# Designing a nanobody against RhaR

RhaR is the transcriptional activator of the L-rhamnose operon in Gammaproteobacteria. The sequence used here may represent just one domain.

Target sequence: MAGLILRKEEFFPSATQAVAVADRYPQNVFAEHTHEFCELVLVWRGNGLHVLNDRPWRITRGDLFYIRAEDKHSYASVNDLVLQNIIYCPERLQLNFDWAGRSLASSARRGSPTGAWAAPYGAGTPGD

Starting nanobody: EVQLVESGGGLVQAGGSLRLSCVASGIISSNALLAWYRQPPGNERDWVATIYYGKSHYADSVKGRFTVSRDNAKNTLYLQMNSLEPEDTATYYCWDYFRNIWGQGTLVTVSS

Modelled complex:
């Protein structure tokens, strides 16, 4: 089945905006698809069948879940399904890491790679 | 305000063909996600086909028999239906995803 891919150009007001609201009232039956963005979804009202990566789940008011861009999903058997839906592009979010371990003078020992692996304390990495 | 109007429905014999049209009253972006749905008598509305960024997608039940297309100059979405079967009997609707608007539907009846 050729995949339907929802593109970020139609969902975000500008190419630099990393977060947007894409509420669905109602969410209709919608065929299996993927997207170029991630979704954080709160079921505000109603219920429906959500199939995520071939795993079905009956979603209902109060359920909270997230969908990665590469996830495939669909909506079926919907009953007045209303979603509050925040979409985001992780690649557009600014990552702000202070480099706490910038000293690479801790030496490479024989055979040991010395990584500049010092995750600075974070300003919040975009999450799923 | 944009409105969608379907036409082209009617009675057709099994094995026959029919072409549906959906005309928009206003400009629809070339990047719009447009779709055909159908509602068989007494049943829920089912997805049939989608066209988006020039790519077409089909429900398994219609692959190889139905073709969705659009003519941006005429602001029209088409559904060419070939090799029709009685189970294709339904009211067919076009849908603009981003505006969340539907047409009024056009009835297709396939007799055996």
């Amino acid at each position: 089945m050729a995949g339907l891919i929802l593109r970020k150009e139609e969902f975000f007001p500008s190419a630099t905006q990393a977060v947007a609201v894409a509420d669905r009232y109602p969410q209709n039956v919608f065929a299996e698809h993927t997207h170029e963005f991630c979704e954080l979804v709160l079921v505000w009202r109603g219920n429906g069948l959500h199939v995520l990566n071939d795993r079905p789940w009956r979603i209902t008011r109060g359920d909270l879940f997230y969908i990665r861009a590469e996830d495939k999903h669909s909506y079926a058997s919907v009953n007045d399904l209303v979603l509050q839906n925040i979409i985001y592009c992780p690649e557009r979010l600014q990552l702000n890491f202070d480099w706490a371990g910038r000293s690479l003078a801790s030496s490479a020992r024989r055979g040991s790679p010395t990584g500049a692996w010092a995750a600075p304390y974070g300003a919040g990495t975009p999450g799923d | 305000e944009v409105q969608l109007v379907e036409s082209g429905g009617g009675l057709v014999q099994a094995g026959g063909s029919l072409r549906l049209s959906c005309v928009a009253s206003g400009i629809i972006s070339s990047n719009a996600l447009l779709a055909w749905y159908r509602q068989p008598p007494g049943n829920e509305r089912d997805w049939v086909a989608t066209i988006y960024y020039g790519k077409s997608h089909y429900a398994d039940s219609v692959k190889g028999r139905f073709t969705v297309s659009r003519d941006n100059a005429k602001n029209t979405l088409y559904l060419q239906m070939n090799s029709l079967e009685p189970e294709d009997t339904a009211t067919y609707y076009c849908w603009d995803y981003f505006r969340n608007i539907w047409g009024q539907g056009t009835l297709v009846t396939v007799s055996s």

The site has two parts. One runs from the target's N-terminus through a strand (L4 to L6) and R7 into a helix (E9 to F11). The other is a loop containing R24, Y25 and N28 to A31. Numbering is sequential along each chain and follows no antibody scheme.

All structures and outcomes here come from computation, with nothing measured experimentally. Each step mutates the reference, meaning the best design so far, and is compared with it.

## 1. Y97→E/F98→L

In the binder's CDR3, Y97 packs against target F11, R24 and F30, and its backbone hydrogen-bonds to R24. F98 rests on target E10 and F11. With Y97→E/F98→L, predicted binding worsens sharply, and the starting design remains the reference. The variant has no reliable placement on the target. A carboxylate probably suits the two phenylalanines poorly, although this step cannot separate the mutations.

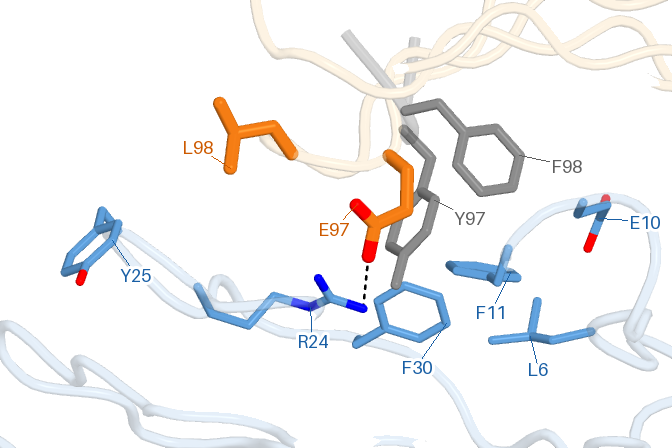
Y97→E/F98→L near target F11, R24 and F30, with old side chains in gray, new ones in orange and target residues in blue. Throughout, dashed lines are the polar contacts of just the one model drawn; the discussion ignores those that don't recur across predictions.

## 2. N31→R

N31, in CDR1, lies against target E10 and hydrogen-bonds to it. The predicted outcome of N31→R is a loss of engagement, so the reference stays. Arginine complements glutamate in charge, yet the docking becomes uncertain. In this background, a long, flexible side chain may not replace the short hydrogen bond.

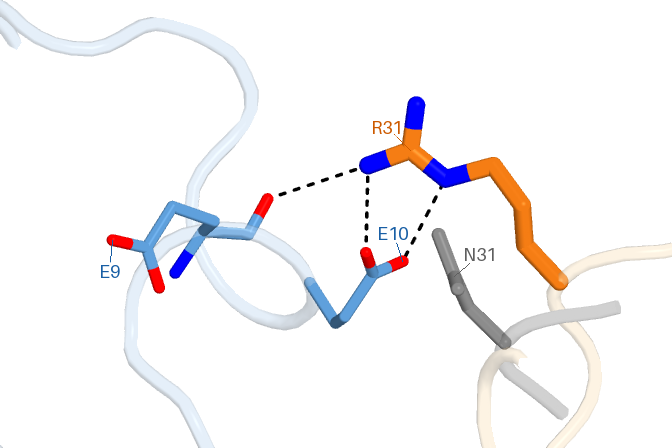
N31→R beside target E9 and E10.

## 3. L33→G/Y53→S

L33, in CDR1, only grazes target L4, L6 and F30, while Y53, in CDR2, packs against target R7 and E10. Computationally, the binder carrying L33→G/Y53→S binds far less favorably than the reference and is dropped. No dependable pose emerges. Both mutations remove bulk, and either could leave the binding surface poorly supported.

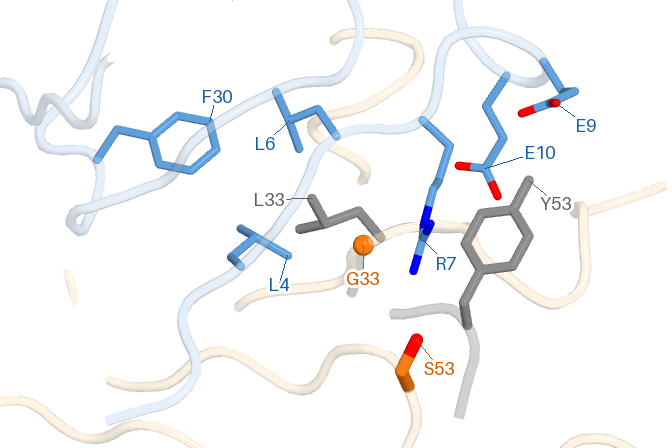
L33→G/Y53→S with target L4, L6, R7, E10 and F30.

## 4. L33→N/Y97→F

L33 sits at the edge of the target's L4, L6 and F30 patch, and Y97 contacts target F11, R24 and F30. In the modelled complex, L33→N/Y97→F binds much less favorably than the reference, which is retained. Its orientation is unresolved. A polar amide near greasy residues may be responsible, though the missing tyrosine hydroxyl could also matter.

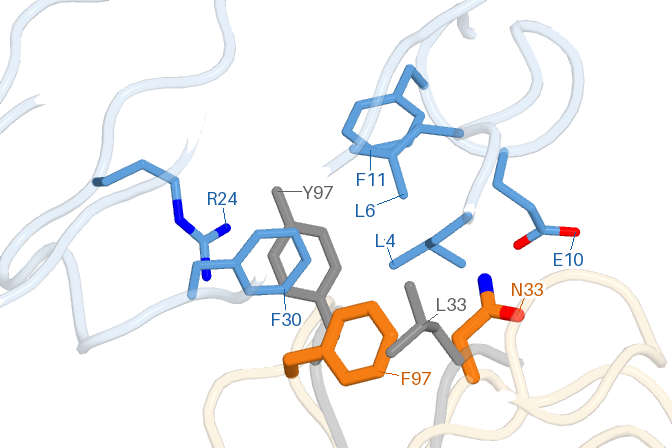
L33→N/Y97→F overlaid on the reference pose, near target L4, L6, F11, R24 and F30.

## 5. Y97→R

The ring of Y97 lies against target F11, F30 and R24. If Y97→R is made, binding is likely to be far poorer, so tyrosine stays. The model cannot place this variant with confidence. Arginine gives up aromatic packing and would bring positive charge near target R24. Tested alone, it suggests that position 97 is sensitive in its own right.

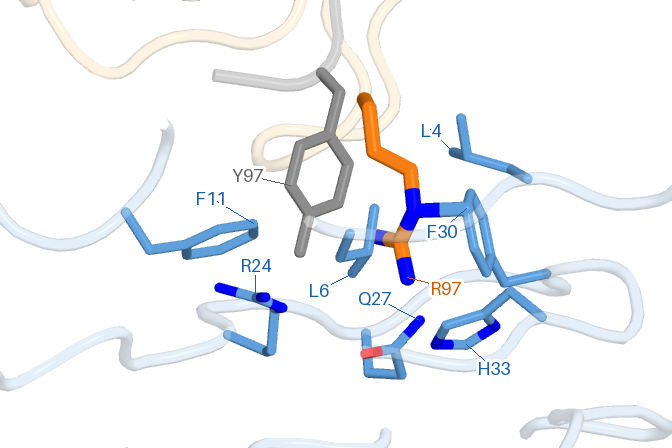
Y97→R among target F11, R24 and F30.

## 6. N100→Y

N100, in CDR3, makes only glancing contact with target R24, Y25, P26 and N28. With N100→Y, predicted binding worsens greatly, and the mutation is discarded. No clear binding mode remains. The original contacts are too light to explain this, but a large ring might crowd the target loop or reshape CDR3.

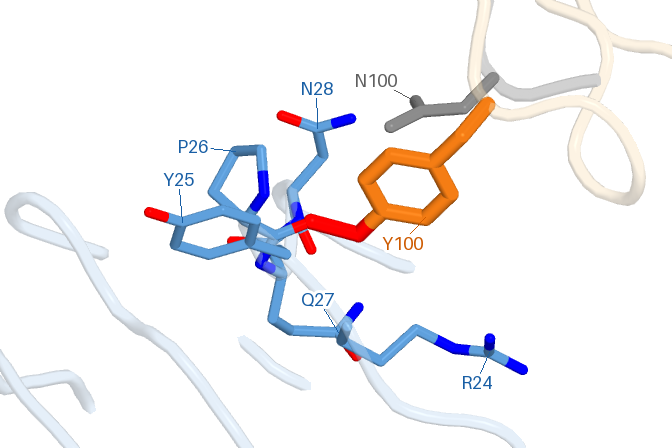
N100→Y beside the target loop from R24 to N28.

## 7. Y53→L/N100→V

Y53 leans on target R7 and E10, and N100 skirts the target's R24 to N28 loop. The computed outcome of Y53→L/N100→V is a large loss, leaving the reference unchanged. The pose is again uncertain. Both new side chains are purely hydrophobic and would face largely polar surroundings, which may be the difficulty.

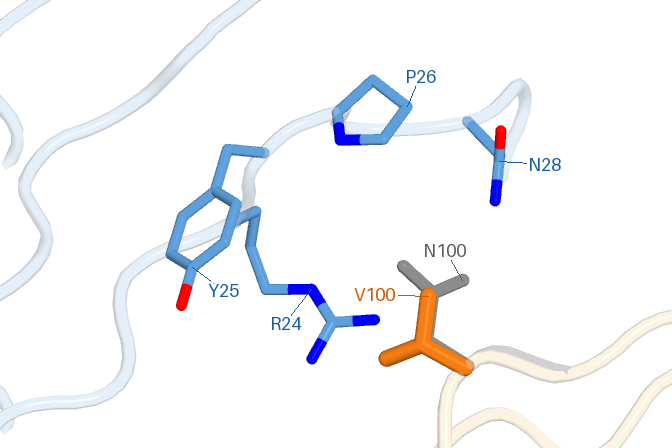
N100→V overlaid on the reference pose, near target R24, Y25, P26 and N28.

## 8. Y52→N

Y52, in CDR2, packs along target L4, L6 and R7 and hydrogen-bonds to the R7 backbone. The binder carrying Y52→N is computed to bind far less favorably and is set aside. It finds no convincing position on the target. Asparagine can form hydrogen bonds, but probably lacks the reach and flat surface to cover this strand.

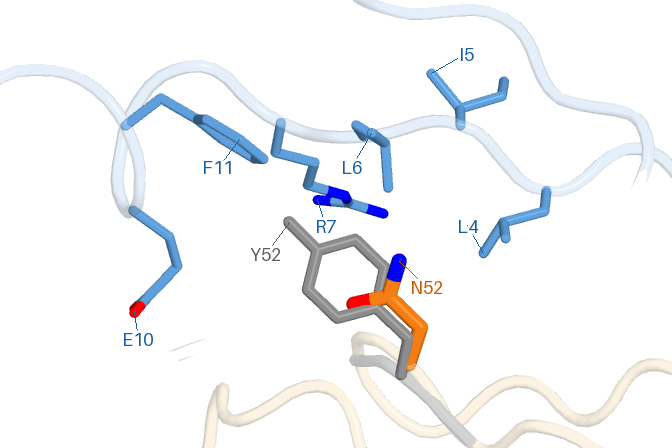
Y52→N overlaid on the reference pose, along target L4 to R7.

## 9. L33→Y

L33 lightly touches target L4, L6 and F30. In the model, L33→Y binds much less favorably than the reference, so leucine stays. The complex has no trustworthy arrangement. There may be too little room for a ring here, even though leucine itself makes little contact.

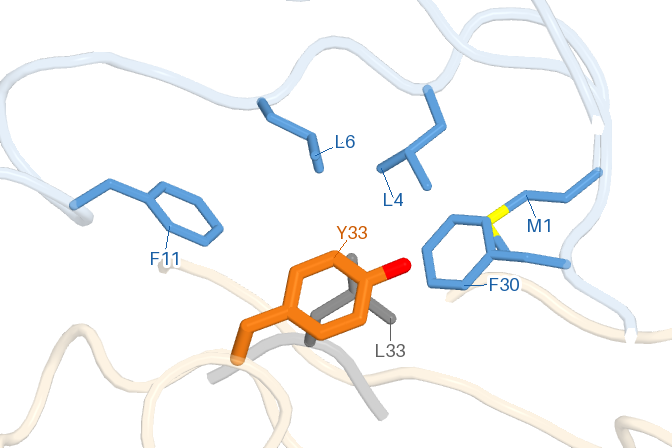
L33→Y near target L4, L6 and F30.

## 10. Y53→W/N100→L

Y53 covers target R7 and E10, while N100 brushes target R24, Y25, P26 and N28. If Y53→W/N100→L is made, binding is expected to be much poorer, and neither mutation is kept. The binder's placement is unreliable. Extra hydrophobic bulk seems a poor match for these polar edges, though either mutation could be the cause.

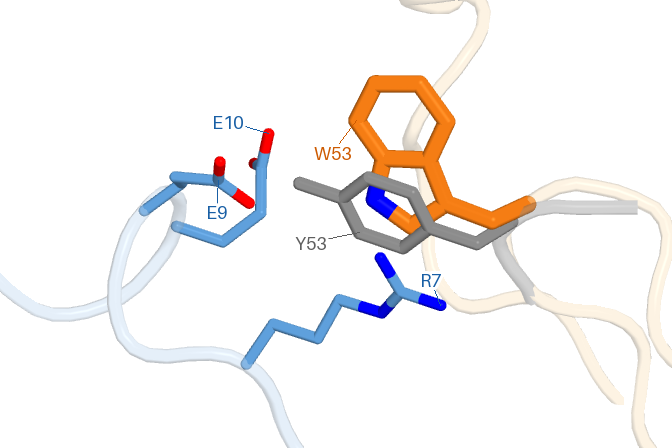
Y53→W overlaid on the reference pose, beside target R7, E9 and E10.

## 11. L33→I

L33→I moves the branch point of the side chain that borders target L4, L6 and F30. Predicted binding worsens sharply, with no well-defined pose, and the reference stands. Leucine's sparse contacts do not explain such sensitivity. Together with the glycine, asparagine and tyrosine variants, this suggests that its exact shape matters, perhaps to support neighboring binder side chains.

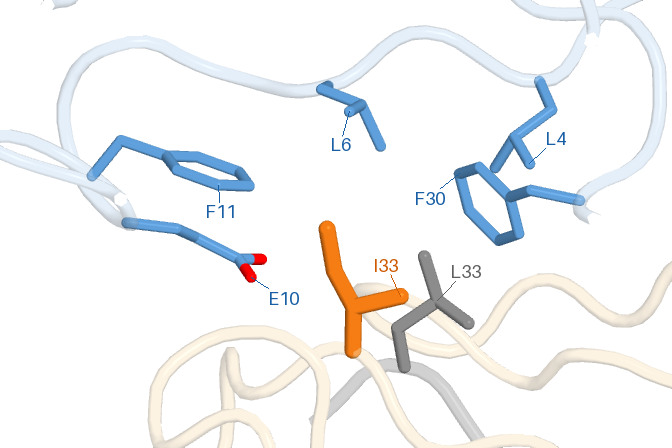
L33→I near target L4, L6 and F30.

## 12. T50→M/F98→L

T50, in CDR2, has no consistent contact with the target, and F98 packs against target E10 and F11. The predicted outcome of T50→M/F98→L is an improvement, and this variant becomes the reference.

M50 reaches target F30. L98 still packs against target F11, and its backbone hydrogen-bonds to target R24. Methionine plausibly fills space that threonine leaves empty, although the gain belongs to the pair. Leucine is tolerated at 98 here, which points toward Y97→E as the problem in step 1.

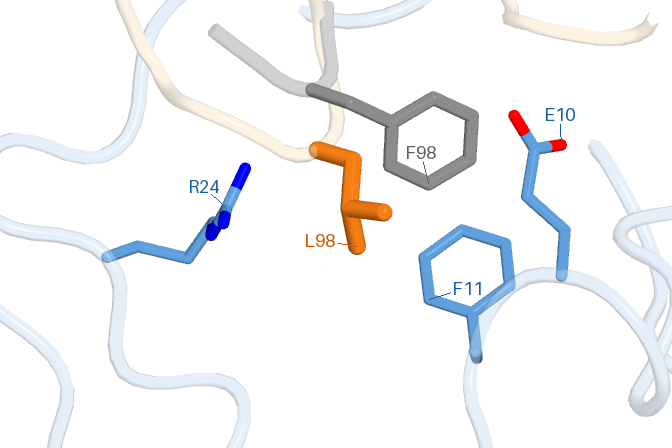
F98→L with target E10, F11 and R24.

## 13. H57→V

H57, in CDR2, rests on target G3 and L4. Computationally, the binder carrying H57→V binds far more favorably and takes over as the reference.

V57 touches the same two residues, but contacts shift around it. Binder W47 gains packing on target V29 and F30, and M50 on target A31. Binder L33 and Y52 lose contact with target L4, as does Y97 with target L6. A compact, nonpolar side chain probably suits this spot better than histidine and lets the binder settle against the target loop.

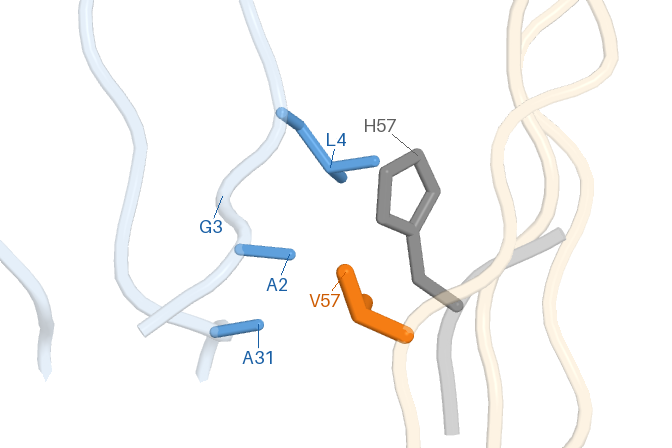
H57→V near target A2, G3, L4 and A31.

## 14. W95→Q/L98→W

In CDR3, W95 packs against target F30, and L98 against target E10 and F11 in the current reference. In the modelled complex, W95→Q/L98→W binds far less favorably and is not carried forward.

Q95 merely grazes target N28, while W98 contacts target L6, E10 and F11. Binder W47 loses its packing on target F30, and Y97 on target F11. New hydrogen bonds, from binder Y52 to target E10 and Y97 to target Q27, apparently cannot compensate. Uncovering F30 is a likely cost, but the larger W98 may also displace its neighbors.

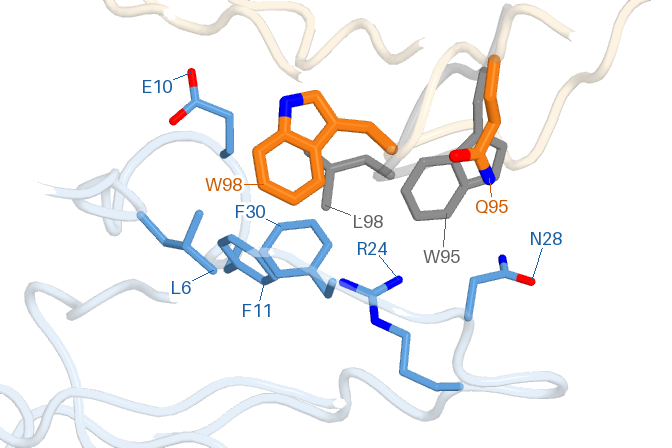
W95→Q/L98→W with target L6, E10, F11, N28 and F30.

## 15. V57→P/N100→D

V57 packs against target G3 and L4, and N100 now hydrogen-bonds to the backbone of target Y25. If V57→P/N100→D is made, binding is likely to be poorer, so the reference is kept.

P57 contacts target L4 and A31, and D100 only brushes target R24, without the Y25 bond. Binder N31 and Y52 gain hydrogen bonds to target E10, but L33 and W47 come away from target F30. As in step 14, added polar contacts seem not to repay lost hydrophobic packing.

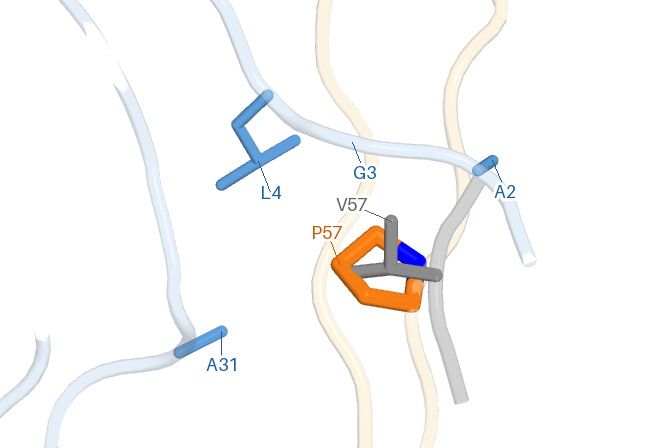
V57→P near target A2, G3, L4 and A31.

## 16. N31→R/Y53→R

N31 has little contact with target E10 in this reference. Y53 packs against target R7 and E10 and hydrogen-bonds to E10. With N31→R/Y53→R, predicted binding improves, and both mutations enter the reference.

R31 packs against target E10. R53 forms salt bridges with target E9 and E10 and lies against target R7 despite their like charges. Binder Y52 gains a hydrogen bond to E10, while K55 trades its bond to the target G3 backbone for packing on target L4. The salt bridges are a plausible source of the gain, offering charge pairing that serine, leucine and tryptophan could not. N31→R was unfavorable alone in step 2, but its background has changed and its contribution here is unknown.

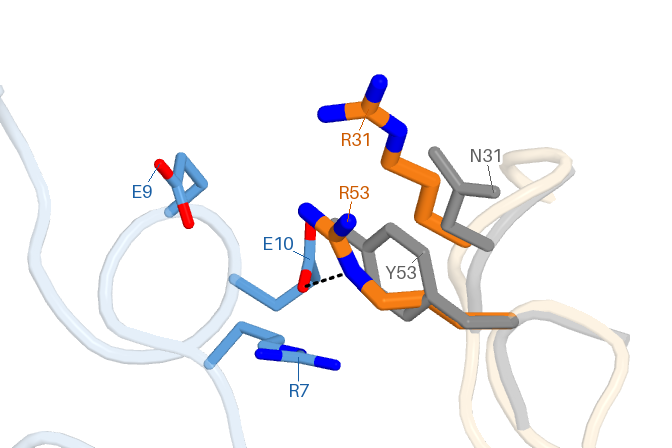
N31→R/Y53→R with target R7, E9 and E10.

## 17. N100→Q

N100 now just grazes target Y25. The predicted outcome of N100→Q is essentially no change, and the reference keeps asparagine. Q100 lightly touches target R24 and P26, and binder W102 gains packing on target N28. A slightly longer neutral amide appears to be tolerated at this edge without adding much.

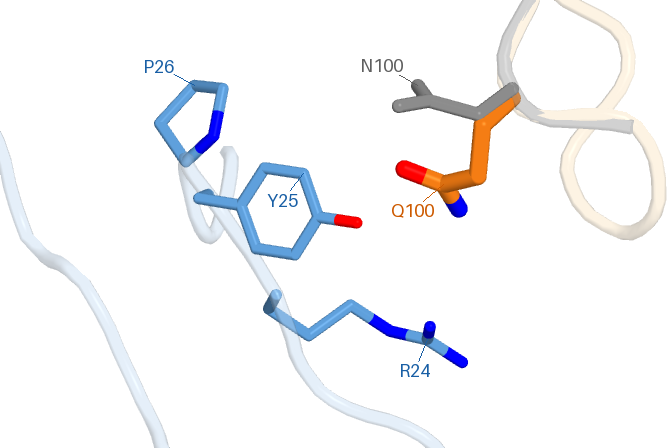
N100→Q near target R24, Y25 and P26.

The best design overall comes from step 16 and carries N31→R/T50→M/Y53→R/H57→V/F98→L. It is predicted to bind far better than the starting nanobody, with a confidently modelled interface.

Final sequence: EVQLVESGGGLVQAGGSLRLSCVASGIISSRALLAWYRQPPGNERDWVAMIYRGKSVYADSVKGRFTVSRDNAKNTLYLQMNSLEPEDTATYYCWDYLRNIWGQGTLVTVSS

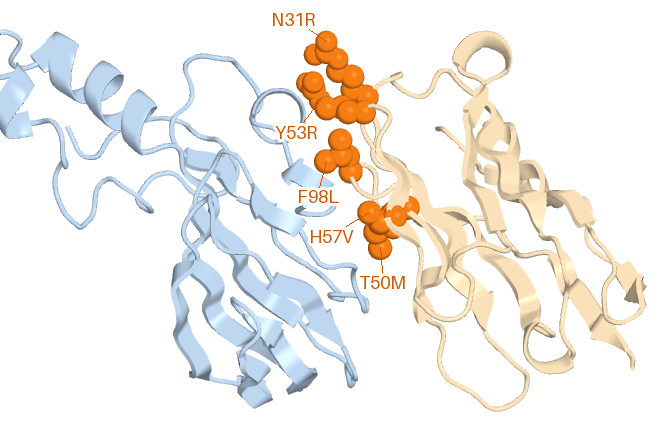
The final complex, with the target in pale blue, the binder in pale orange and side chains that differ from the start as orange spheres.

## What the predictions favor against RhaR

The predictions favor hydrophobic cover centered on target F30, supplied by binder L33, W47, M50, W95 and Y97. Y97 and L98 extend it over target F11, while framework Y37 hydrogen-bonds to the target V29 backbone. Along the target's N-terminal segment, they favor a small nonpolar valine at binder position 57 and tyrosine at 52, which combines packing with hydrogen bonds to the target's R7 backbone and E10. Facing target E9 and E10, they favor positive charge, with arginine at 53 tested together with arginine at 31.

The changes to avoid are replacing binder L33, even with isoleucine, shortening Y52, charging position 97, and trading packing on target F30 for hydrogen bonds elsewhere. At binder position 100, a neutral amide is the safest choice, since every variant with a hydrophobic or acidic residue there is predicted to bind worse, though most also carry a second mutation.